Designing a nanobody against an anti-sigma B factor antagonist

The starting design was a 122-residue nanobody, modelled with all three CDR loops against a largely helical face of the anti-sigma B factor antagonist from Gammaproteobacteria.

Target sequence: MNEINNDREVMSFEGDMTIYTAESIKQDLFSEISKKKHIDVDLSDVSEFDTAGFQALIFGKKYASDSGIELRICGASEAVSEVFQLYGMSDVLESHHES

Starting design: QVQLQESGGGLVQAGGSLRLSCAASGTFGIILIMGWYRQAPGKEREFVATINIFGRTKYADSVKGRFTISRDNAKNTVYLQMNSLKPEDTAVYYCAVNAFDSETGELIPGYWGQGTQVTVSS

In silico complex, binder last:
Amino acid sequence: MNEINNDREVMSFEGDMTIYTAESIKQDLFSEISKKKHIDVDLSDVSEFDTAGFQALIFGKKYASDSGIELRICGASEAVSEVFQLYGMSDVLESHHES
Amino acid sequence: QVQLQESGGGLVQAGGSLRLSCAASGTFGIILIMGWYRQAPGKEREFVATINIFGRTKYADSVKGRFTISRDNAKNTVYLQMNSLKPEDTAVYYCAVNAFDSETGELIPGYWGQGTQVTVSS
Repeated sequence: MNEINNDREVMSFEGDMTIYTAESIKQDLFSEISKKKHIDVDLSDVSEFDTAGFQALIFGKKYASDSGIELRICGASEAVSEVFQLYGMSDVLESHHES
Repeated sequence: QVQLQESGGGLVQAGGSLRLSCAASGTFGIILIMGWYRQAPGKEREFVATINIFGRTKYADSVKGRFTISRDNAKNTVYLQMNSLKPEDTAVYYCAVNAFDSETGELIPGYWGQGTQVTVSS
């Protein structure tokens, strides 16, 4: 079993996580995961959030998990939280409340 | 489009066990949540168990400790191991998934299977 680097990266997003930006967001997440560091994603300043933004986050978190990387969502705006709640995935937002 | 194929239902004596399977096929994106619901004659459909893509599970209180849900992401298949079956578990069991539509990108919250009958005799 290989230990993951204890250094954590914080990625902050703001503004739009939508169909127009989702592919760029996915590529940024995949790039950070390839560095083999745990990732905290702060979405507190995301003002627009749609299904494409949601998919980008889910793909990223799944890919991180498959690679042994913990991707936590450490903050979420109301726009983000509403979409996660709509899709029954709010527990993904709550998991970062544990140490 | 998602097609769901349930199997594993049947007639079993009280105290017995059954394992249900449901394989998802067709054209779809990520399957976020897979689950089981049941409907007894004359009753509303009720939640039994779900498992999300990250392995987190939820169970109805009436089945906790007796039923175990699991999923095989490589086969897009969900299982329900039902132990210590009781006559009140008699119902049609439906597989359900929430999956993204590969063409529109929308999450479709209710792809349903055709159901499989589980009958528990005393």

In CDR1, L32 lay against target F54 and M89, and I33 against G88 and M89. CDR2 put N52 on target M89, I53 on K62, and its own F54 among several mostly nonpolar side chains. From CDR3, F100 reached target T51, F54 and Q55, while L107 met Y87. All structures and binding outcomes here were computed, not measured.

Step 1. L32G removed the binder leucine lying on target F54 and M89, while G105R replaced a CDR3 glycine that grazed target T51 and Q55. Benchmarked against the starting design, the variant ranked far lower for predicted binding. It could not be placed reliably. Losing the leucine's nonpolar surface was a plausible cause, though the replacements were not separated.

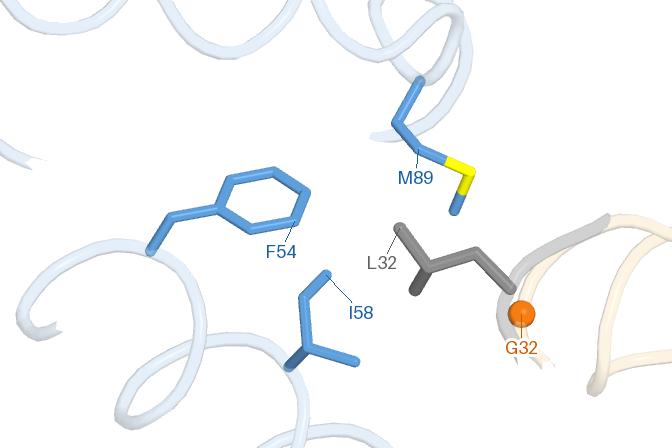
L32G superposed near target F54, I58 and M89, with the old side chain gray, the new one orange and target residues blue. These views use one predicted model apiece and draw its polar contacts as dashes; some don't hold up in repeat predictions, and the text doesn't count them.

Step 2. F54M replaced the CDR2 ring that touched target I58, K61, K62, M89 and V92; N98A changed a CDR3 residue with no persistent contact. The variant was predicted to be less able to bind. No dependable binding mode emerged, perhaps because flexible methionine filled that site less well than phenylalanine.

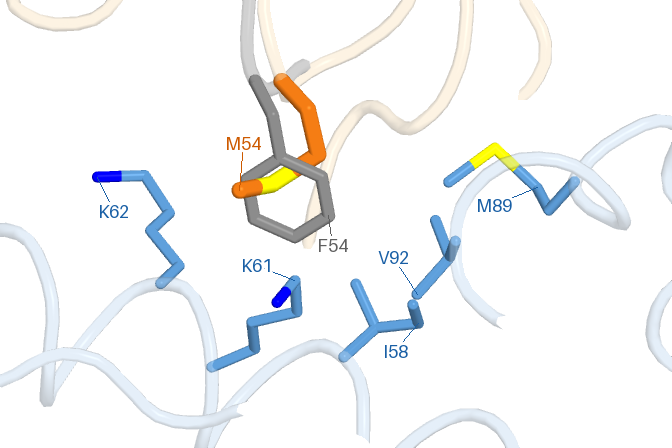
F54M among target I58, K61, K62, M89 and V92.

Step 3. I53P altered the CDR2 residue resting on target K62, and G105I put a branched side chain beside target T51 and Q55. Scoring the pair suggested much poorer predicted binding. The binder's placement was uncertain; either proline's ring or the loss of glycine's flexibility could have distorted a loop.

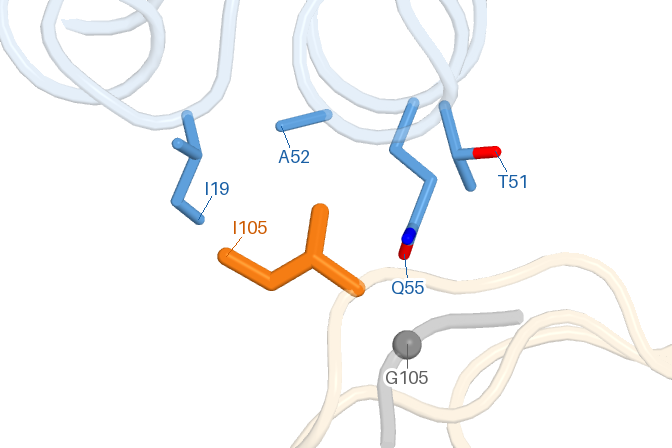
G105I superposed near target I19, T51, A52 and Q55.

Step 4. F54Y added a hydroxyl to the binder ring beside target I58, M89 and V92, while R56F replaced a CDR2 arginine that brushed target D91 and S95. Against the running best, the variant ranked lower for computed binding. Its geometry was unresolved. Burying a hydroxyl, or losing a positive charge near an aspartate, might have been costly.

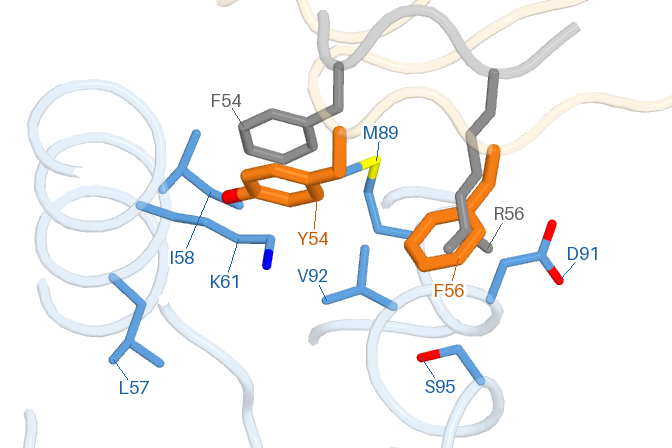
F54Y and R56F with target I58, K61, M89, D91, V92 and S95.

Step 5. F28S in CDR1 and S102L in CDR3 replaced residues that had no lasting contact with the target. The variant was predicted to be far better able to bind and became the running best. S28 stayed uninvolved, but L102 leaned on target Q55 and formed a backbone hydrogen bond with it. Binder I53, F54 and R56 gained target K61, I73 and V92, respectively, while binder I33 lost G88 and F54 lost K62. The leucine may have helped reseat the binder, although F28S could have contributed indirectly.

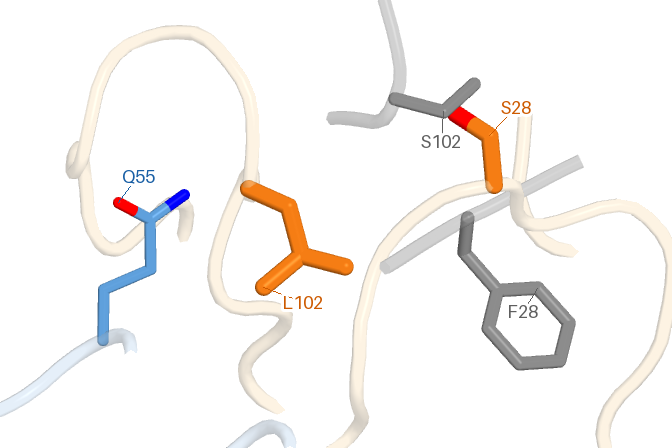
S102L and F28S superposed, with target Q55.

Step 6. L102Y replaced the new leucine on target Q55, and L107G removed a CDR3 side chain that now only skimmed target Y87. Scoring pointed to much poorer predicted binding. No trustworthy arrangement was found; tyrosine may have been too bulky, or glycine may have loosened the loop.

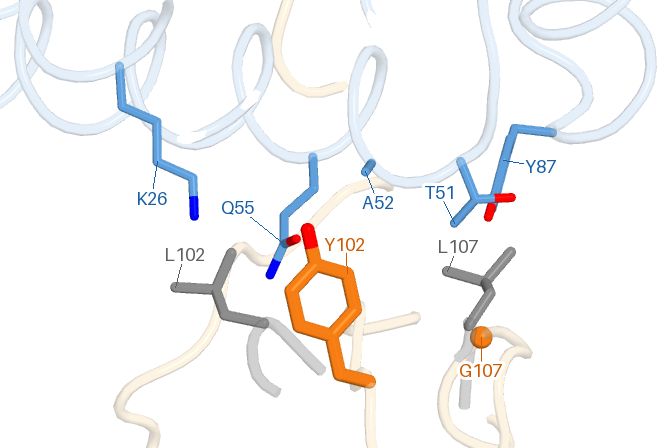
L102Y and L107G superposed near target T51, A52, Q55 and Y87.

Step 7. F100V shrank the binder residue spanning target F54, Q55 and Y87, while L107F enlarged the one skimming Y87. Compared with the running best, the variant ranked far lower for modelled binding. Both new residues touched only Y87. Binder L32 gained target Y87 and I33 gained M89, but framework N73 lost its hydrogen bond and packing with target S65. A ring at 107 apparently could not substitute for one at 100.

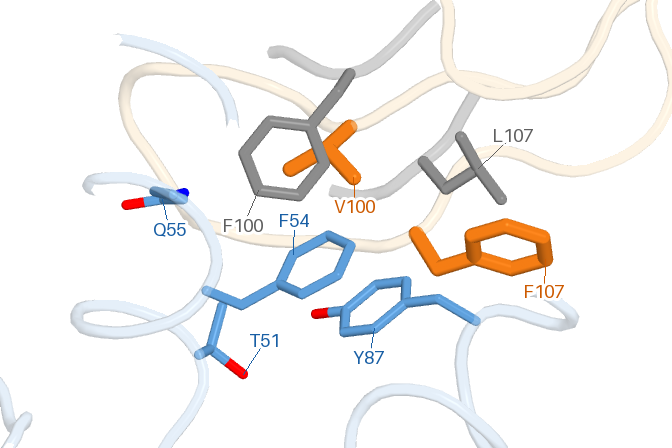
F100V and L107F with target T51, F54, Q55 and Y87.

Step 8. L32A shortened the binder leucine covering target F54, I58 and M89, and I53L reshaped the residue on target K61. The variant was expected to be far less able to bind. It found no well-defined position, and alanine's short reach into the nonpolar patch seemed the likelier problem.

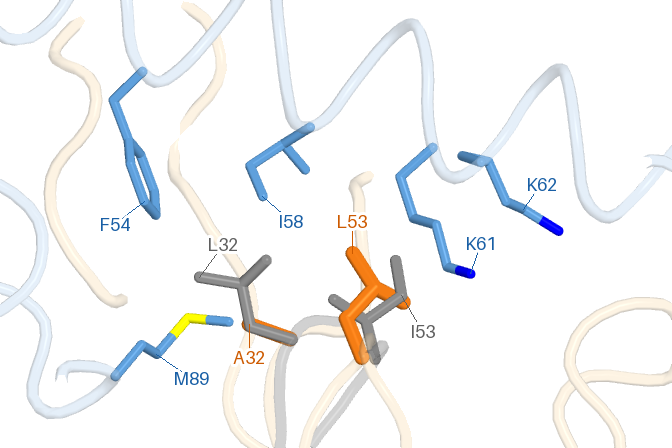
I53L and L32A superposed near target F54, I58, K61, K62 and M89.

Step 9. N52D replaced a binder asparagine that touched target M89 and hydrogen-bonded to D91; L102Y again replaced the leucine on target Q55. Scoring suggested much weaker predicted binding. The complex remained ill-defined. Aspartate could have repelled D91, but the tyrosine, shared with step 6, was also suspect.

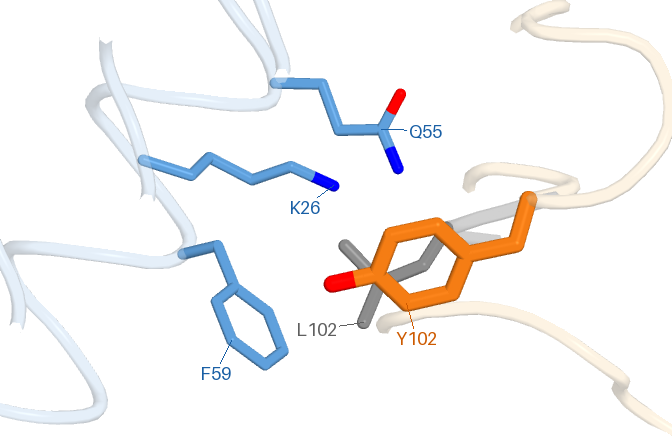
L102Y with target K26, Q55 and F59.

Step 10. F100Y added a hydroxyl to the binder ring on target F54, Q55 and Y87, while L102S restored serine beside Q55. Benchmarked against the running best, the variant ranked far lower for predicted binding. It lacked a reliable orientation, possibly because both replacements made a nonpolar surface more polar.

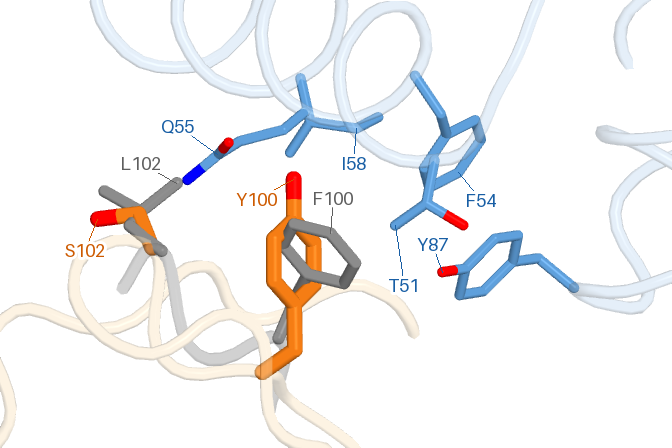
F100Y and L102S superposed near target F54, Q55, I58 and Y87.

Step 11. F100Y changed the same ring, this time with E103H, at a CDR3 glutamate lightly touching target Q55. The variant was predicted to be much less able to bind. Y100 kept target Q55 and Y87 but lost F54, H103 made no consistent contact, and binder R56 lost its hydrogen bond to the backbone of target E94. The hydroxyl may have displaced the ring, though it was never tested alone.

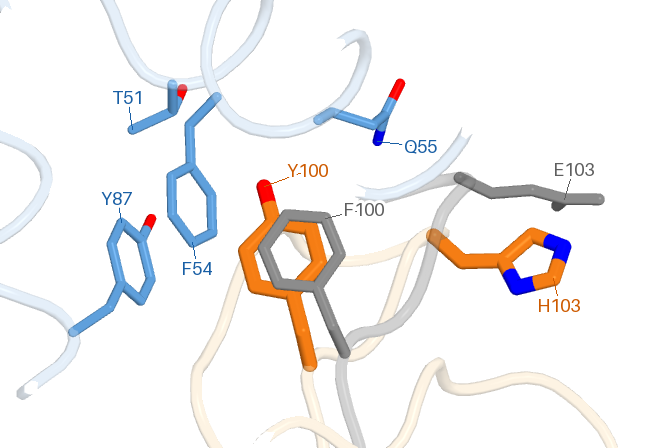
F100Y and E103H with target T51, F54, Q55 and Y87.

Step 12. L32M replaced the binder leucine on target F54, I58 and M89, and G105D replaced a glycine that now had a backbone hydrogen bond to target Y87. Scoring indicated much poorer computed binding. M32 kept the same partners, whereas D105 hydrogen-bonded to Q55 instead of Y87. That exchange, or the cost of stripping water from a carboxylate, may have been responsible.

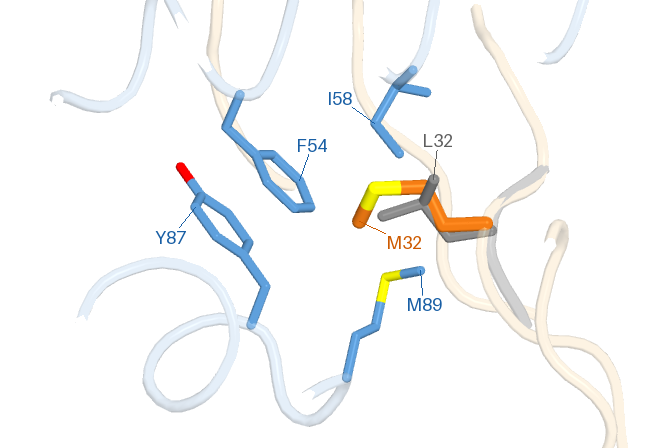
L32M with target F54, I58, Y87 and M89.

Step 13. G105R replaced that same glycine, and L107I changed the binder leucine at the edge of target Y87. Set against the running best, the variant ranked higher for predicted binding, and both replacements were kept. R105 retained the backbone bond to Y87 and lay along target T51, A52 and Q55, while I107 settled against Y87. Either added contact could have helped. In hindsight, L32G looked the likelier culprit in step 1, albeit in a different background.

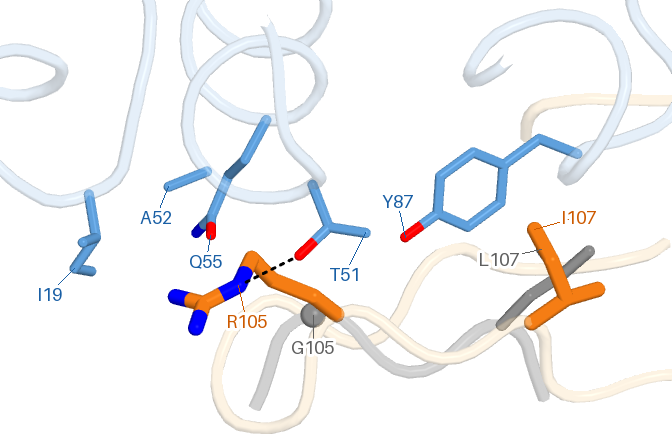
G105R and L107I with target T51, A52, Q55 and Y87.

Step 14. F54Y altered the binder ring among target I58, K61, I73, M89 and V92, while R105Y replaced the arginine along target T51, A52 and Q55. The variant was expected to be far less able to bind. No convincing placement emerged. As in step 4, a hydroxyl may have suited the greasy pocket poorly, but losing arginine could also have mattered.

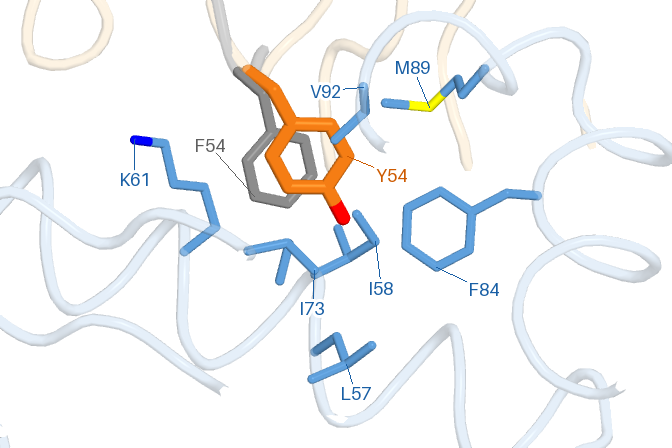
F54Y superposed among target I58, K61, I73, F84, M89 and V92.

Step 15. I30V trimmed a CDR1 residue touching target I58, F59 and K62, and F54S took the binder ring out of its pocket. Scoring suggested far poorer predicted binding. The binding mode was undetermined; small, polar serine probably left the pocket unfilled, a more drastic change than valine's missing carbon.

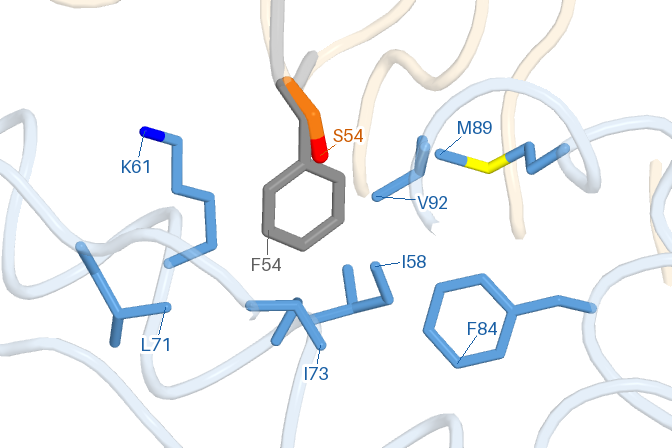
F54S superposed among target I58, K61, I73, M89 and V92.

Step 16. L32I moved the branch point of the binder side chain on target F54, I58 and M89; A99L enlarged a CDR3 residue with no stable contact. Relative to the running best, the variant ranked higher for modelled binding and was carried forward. I32 kept the same partners and L99 acquired none, so the contacts did not explain the gain.

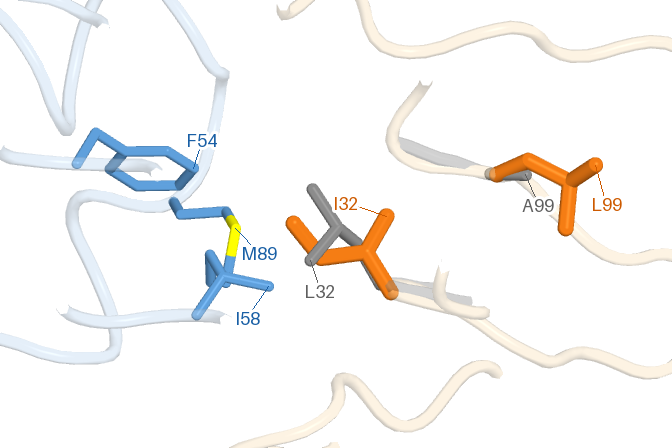
L32I and A99L with target F54, I58 and M89.

Step 17. I32L restored leucine over target F54, I58 and M89, while R105L replaced the arginine engaging target T51, A52, Q55 and Y87. The variant was predicted to be less able to bind. L32 lost target F54, and L105 touched only Q55, without the backbone bond to Y87. Leucine may have lacked arginine's reach, though the reversion could have shared the blame.

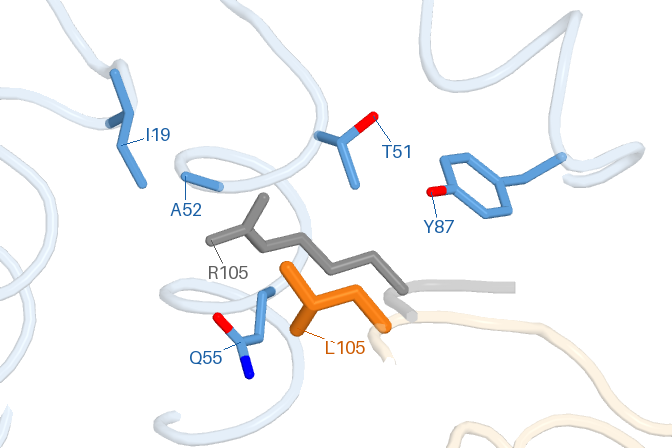
R105L with target T51, A52, Q55 and Y87.

The best design overall came from step 16 and carried F28S, L32I, A99L, S102L, G105R and L107I. It ranked far above the start for predicted binding, with a confidently modelled interface.

Final design: QVQLQESGGGLVQAGGSLRLSCAASGTSGIIIIMGWYRQAPGKEREFVATINIFGRTKYADSVKGRFTISRDNAKNTVYLQMNSLKPEDTAVYYCAVNLFDLETREIIPGYWGQGTQVTVSS

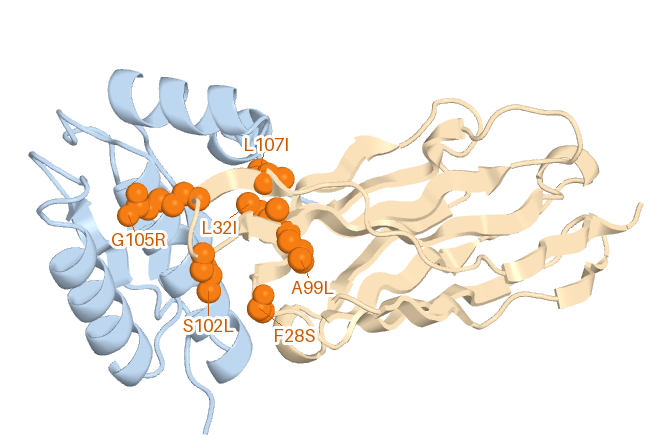
The whole final complex, with the target pale blue, the binder pale orange and side chains that differ from the start as orange spheres.

Taken together, the predictions favored a nonpolar core on the binder: isoleucine at 32 over target F54, I58 and M89, phenylalanine at 54 among target I58, I73, M89 and V92, and phenylalanine at 100 across target F54, Q55 and Y87. Aliphatic residues at 30, 53, 102 and 107 extended it, with L102 finally resting on target F59 rather than Q55. Around that core, the favored design had hydrogen bonds from N52 to target D91, from R56 to D91, E94 and H96, and from framework N73 to S65, plus a long arginine at 105 that preserved the backbone bond to Y87. Because replacements always came in pairs, individual preferences remained inferences. With that caution, the predictions argued against shrinking binder positions 32, 54 or 100, putting tyrosine at 54, 100 or 102, and introducing aspartate at 52 or 105.